Mutating an antibody Fv against ribosomal-protein-alanine acetyltransferase

The target is ribosomal-protein-alanine acetyltransferase from Alphaproteobacteria: MTMRTDDVPDDVKPSDLMVLKTGIEGADIVFALHQACFPPGSGERWSHTDLCEVLRMPGTLALIASRDDQPLGYGLARFAADECELLSLAVADPQRRSGVAHALVGHLIHLCRNRSMARLFLEVREDNEAARALYNKSGFKMVGRRPRYYKMANGTAKDAVTMAYSLND

The starting Fv, with its heavy chain (HC) and light chain (LC) each numbered sequentially: VH: QVQLVQSGAEVKKPGASVKVSCKASGYTFTDEDMHWVRQAPGQGLEWMGYIIPESGKTKYNEKFKGKATMTSDTSASTAYMELSSLRSDDTAVYYCARDLRYGFTMDYWGQGTTVTVSS VL: DIVMTQSPSTLSASVGDRVTITCKASQSILYELAWYQQKPGKAPKLLISDARTLRSGVPSRFSGSGSGTEFTLTISSLQPDDFATYFCQQSWNGGLTFGQGTKLEIK

Every structure and binding outcome here comes from computation, not from experiment.

HC Y102 in CDR-H3 rests against target G59, L61, F79 and R115. What does removing its hydroxyl with Y102F do? The mutation is predicted to be neutral, so the starting Fv remains the working design. Phenylalanine touches the same residues, which suggests that the ring does the work here.

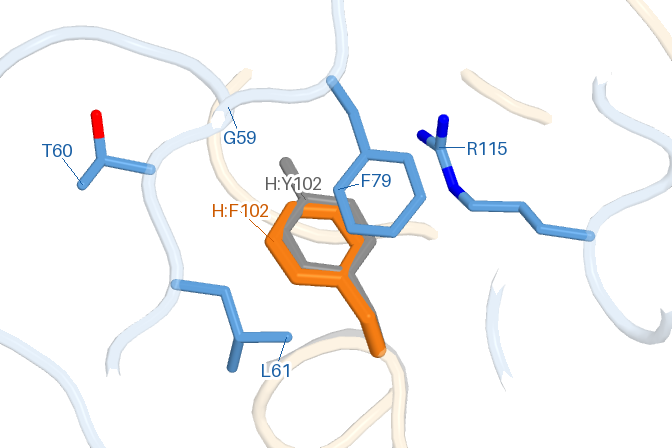
HC Y102F, with the old side chain gray, the new one orange, and target G59, T60, L61, F79 and R115 blue. These views use one predicted model apiece and draw its polar contacts as dashes; the text counts only contacts that most of the models share.

LC S91 in CDR-L3 only grazes target N114. How does S91G fare? Predicted binding is much weaker, and the candidate is dropped. It cannot be placed reliably on the target, and so slight a contact does not explain the loss. Glycine may make the loop too flexible.

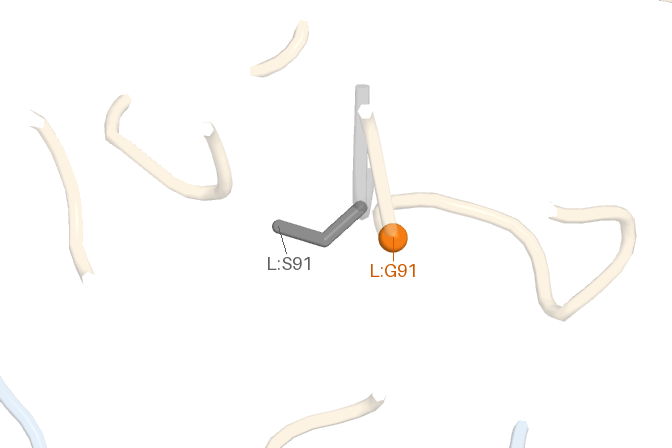
LC S91G, with no target residue near enough to draw.

HC R101 lies against target T22 and G23 and forms a salt bridge with E25, while HC G103 brushes target K21. What follows from R101K with G103F? The pair is computed to be highly unfavorable and is discarded. No dependable model of the complex emerges. Lysine keeps the charge but may not match arginine's reach, or the added ring may crowd the loop.

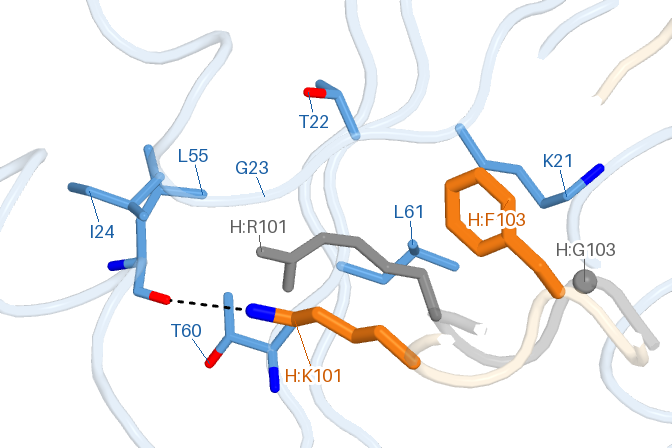
HC R101K and G103F near target K21, T22, G23, T60 and L61.

HC F104 in CDR-H3 presses on target N114 and R115. What if F104L replaces its ring with a branched side chain? This is predicted to be strongly deleterious, so phenylalanine stays. The candidate's position on the target is uncertain, but in this setting the ring's broad face seems to be needed.

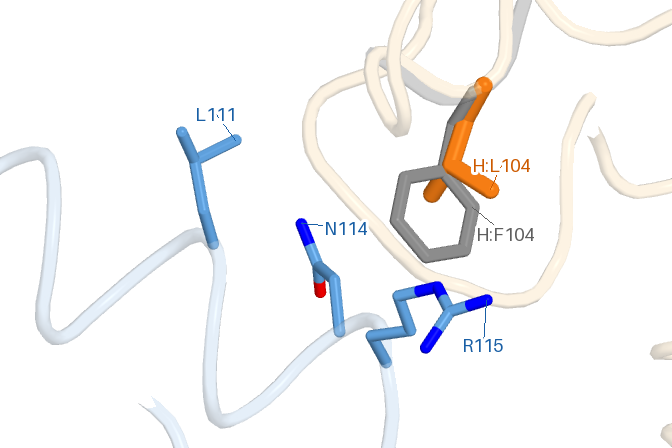
HC F104L beside target L111, N114 and R115.

What about HC F104Y, which keeps that ring, combined with LC N93G, at a residue that only skims target N114? Predicted binding is far weaker, and neither mutation is kept. With no trustworthy complex to inspect, either the new hydroxyl or a looser CDR-L3 could be responsible.

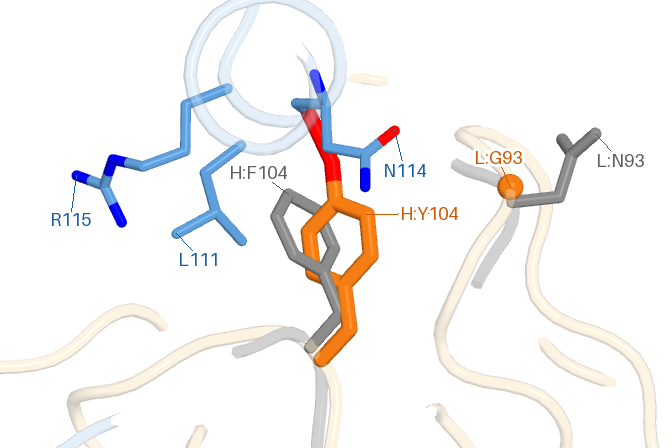
HC F104Y and LC N93G with target L111, N114 and R115.

How do HC R101P and Y102W fare, replacing the arginine paired with target E25 and the ring lying against target F79 and R115? The candidate is computed to be very unfavorable and is set aside. Its binding mode is unresolved. Proline removes the charge and constrains the backbone, while tryptophan demands more room, so either could disturb CDR-H3.

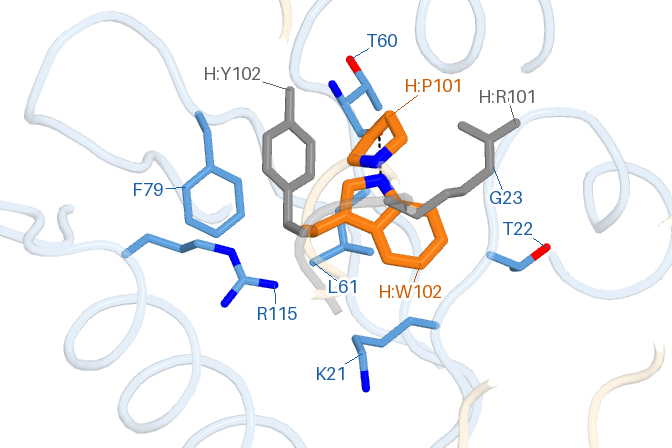
HC R101P and Y102W among target T22, G23, L61, F79 and R115.

HC S55 in CDR-H2 has no consistent contact with the target. What happens when S55L is joined by HC Y102F, at the ring touching target G59, L61, F79 and R115? Predicted binding is stronger, and this becomes the working design. HC L55 reaches target A81 and D82, and HC F102 keeps the ring's partners except target L61, which HC R101 now touches. LC D50 also gains a hydrogen bond to the backbone of target K21. Since Y102F alone is neutral, the gain probably comes from leucine covering surface that serine cannot reach.

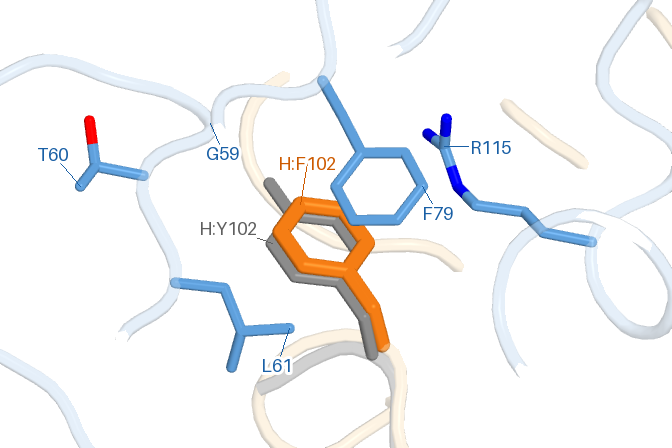
HC Y102F shown with target G59, T60, L61, F79 and R115.

HC I52 in CDR-H2 leans on target R115, and HC G103 scarcely meets target K21. What do I52W and G103W do together? They are predicted to be highly deleterious and are not carried forward. HC W52 touches target A81, and HC W103 spreads over target K21, T22 and L61. Although other contacts also form, HC Y50 loses its hydrogen bond to the target N114 backbone, HC L55 leaves target D82, and HC R101 leaves target T22. The large rings may win their contacts at their neighbors' expense.

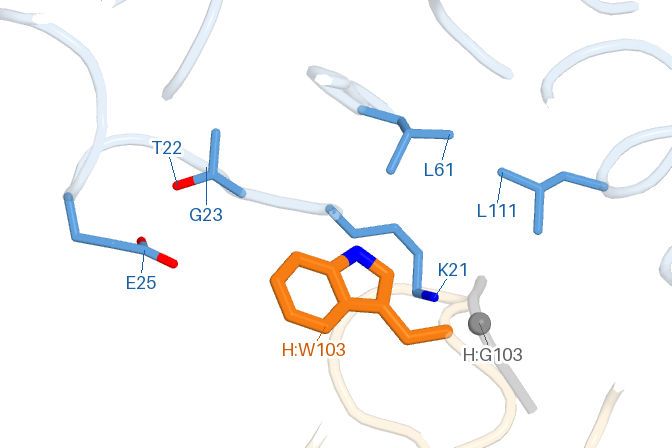
HC G103W near target K21, T22, G23, E25, L61 and L111.

What comes of HC I52R with R101N, given that the isoleucine rests on target R115 and the old arginine touches target T22, G23 and L61 while pairing with E25? The combination is computed to be favorable and becomes the working design. The Fv shifts on the target. HC R52 lies against target A81 and hydrogen bonds to the backbone of R115 and S116, while HC N101 bonds to the backbone of target G59 and T60. HC E54 now meets target A81, and HC F102 touches target M117 and bonds through its own backbone to target R115.

The move costs the salt bridge from HC D33 to target R115, the bond from HC Y50 to target N114, and the packing of HC K57 against target S116. Arginine and asparagine both suit exposed peptide groups, which plausibly outweighs these losses, though this candidate does not separate their contributions.

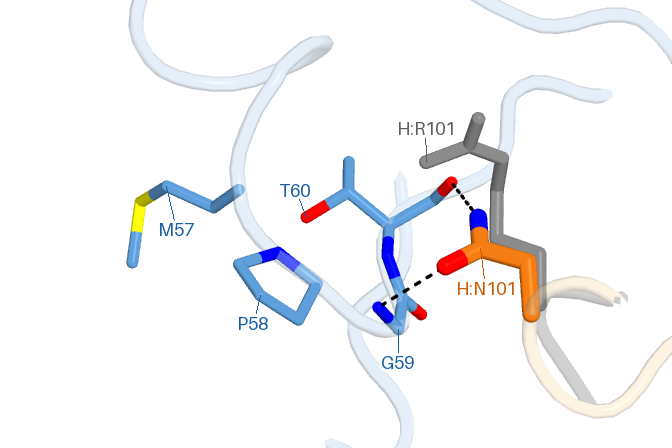
HC R101N with target M57, P58, G59 and T60, the old binder laid onto the new pose.

HC E54 touches target A81, and HC K57 hydrogen bonds to the backbone of target S116. How does E54F with K57Q compare? Predicted binding is much weaker, leaving the working design unchanged. HC F54 still meets target A81, but HC Q57 merely grazes target D82, and HC R52 also loses its bond to target S116. LC D50 gains packing against target K21, apparently too little to offset the loosened hold on the S116 backbone.

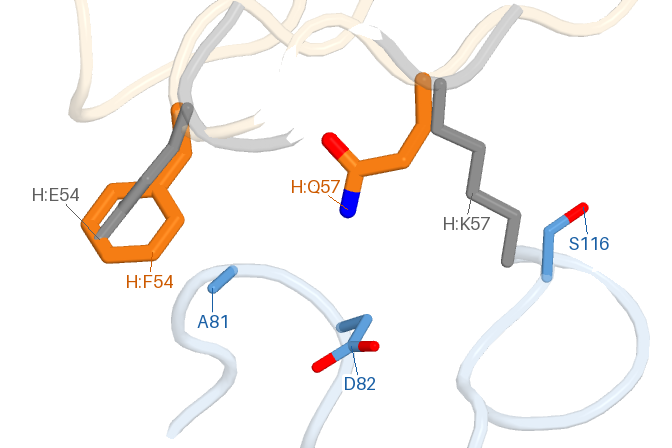
HC E54F and K57Q beside target A81, D82 and S116.

In the working design, HC F104 now rests on target R115 alone. What does F104L do here? This time it is predicted to be beneficial, and it is kept. Leucine contacts both target N114 and R115, although the backbones of HC G103 and LC S91 lose hydrogen bonds to target R115. The same mutation is strongly deleterious in the starting Fv, so the shifted interface probably offers a space better suited to a smaller, branched side chain.

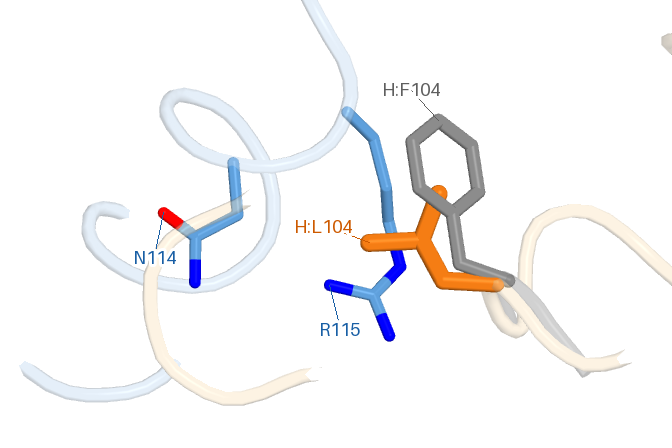
HC F104L next to target N114 and R115.

HC F102 sits against target G59, F79 and M117, with a backbone bond to R115. LC Y31 in CDR-L1 covers target L20, K21 and H107 and hydrogen bonds to that histidine. What results from HC F102W plus LC Y31D? The pair is computed to be strongly unfavorable and is rejected. No reliable placement is found. Tryptophan may be too large for the site, and aspartate cannot supply tyrosine's broad surface, but neither is tested alone.

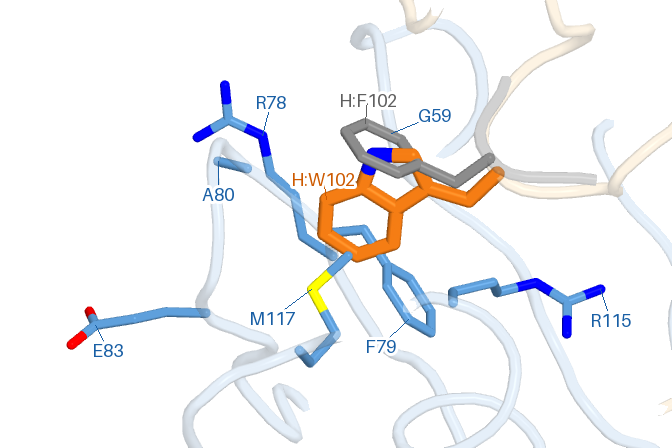
HC F102W laid onto the earlier design's pose, near target G59, F79, R115 and M117.

HC R52 touches target A81 and hydrogen bonds to the backbone of A81, R115 and S116. What is the effect of R52M? Predicted binding is far weaker, so arginine stays. Methionine settles on target R115 as the Fv shifts. HC D33 and Y50 regain their original bonds, while HC Y50 loses target S116, HC E54 loses target A81, and HC N101 loses its bond to target G59. Methionine is long but has no side-chain hydrogen bond donor, suggesting that arginine's bonds hold the preferred orientation.

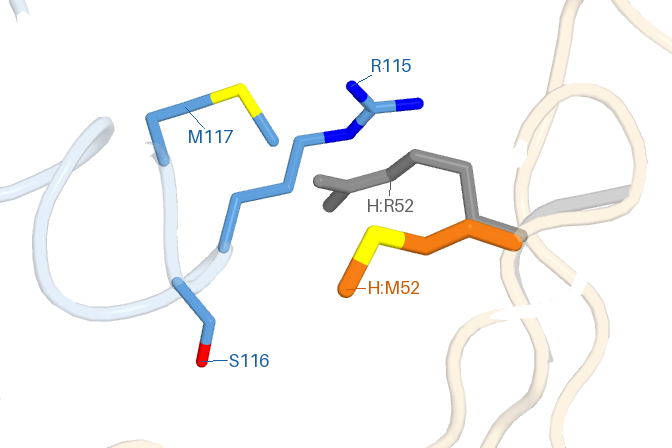
HC R52M with target R115, S116 and M117, the old binder laid onto the new pose.

HC K59 has only a glancing contact with target S116, and HC L104 fits against target N114 and R115. How do K59E and L104Y fare together? They are predicted to be deleterious and are not adopted. HC Y104 touches target R115 and hydrogen bonds to the N114 backbone, and LC S91 recovers its backbone bond to target R115. These contacts do not explain the decline, which could reflect the ring's bulk or the charge reversal.

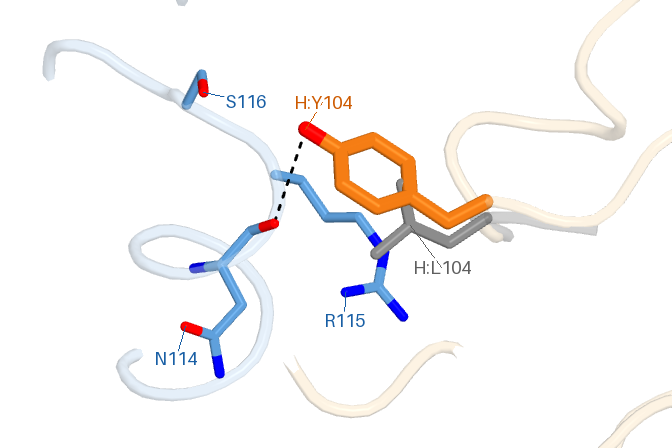
HC L104Y alongside target N114, R115 and S116.

The best design overall carries HC I52R, S55L, R101N, Y102F and F104L. Its interface is modelled with confidence, and its predicted binding is far stronger than that of the starting Fv.

Its sequence is: VH: QVQLVQSGAEVKKPGASVKVSCKASGYTFTDEDMHWVRQAPGQGLEWMGYIRPELGKTKYNEKFKGKATMTSDTSASTAYMELSSLRSDDTAVYYCARDLNFGLTMDYWGQGTTVTVSS VL: DIVMTQSPSTLSASVGDRVTITCKASQSILYELAWYQQKPGKAPKLLISDARTLRSGVPSRFSGSGSGTEFTLTISSLQPDDFATYFCQQSWNGGLTFGQGTKLEIK

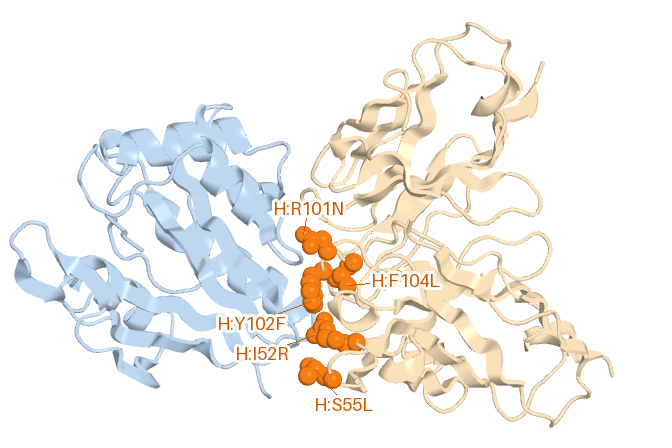
The whole final complex, with the target pale blue, the binder pale orange, and side chains that differ from the start as orange spheres.

The predictions favor a binder that hydrogen bonds to the backbone of this target's loops. That means arginine at HC 52 for target A81, R115 and S116, lysine at HC 57 for target S116, and a short amide at HC 101 for target G59 and T60. Around these they favor hydrophobic side chains of moderate size: leucine at HC 55 against target A81 and D82, phenylalanine at HC 102 against target G59, F79 and M117, and leucine at HC 104 against target N114 and R115, the last only once the Fv has shifted. The light chain keeps aromatic LC Y31 and W92 on the target helix bearing H107 and H110, and acidic LC D50 opposite target K21.

The predictions disfavor methionine at HC 52 and, in the starting Fv, glycine at LC 91. Candidates with tryptophan at HC 52 or 102, a large ring at HC 103 or tyrosine at HC 104 also fare poorly, although each carries a second mutation that may share the blame.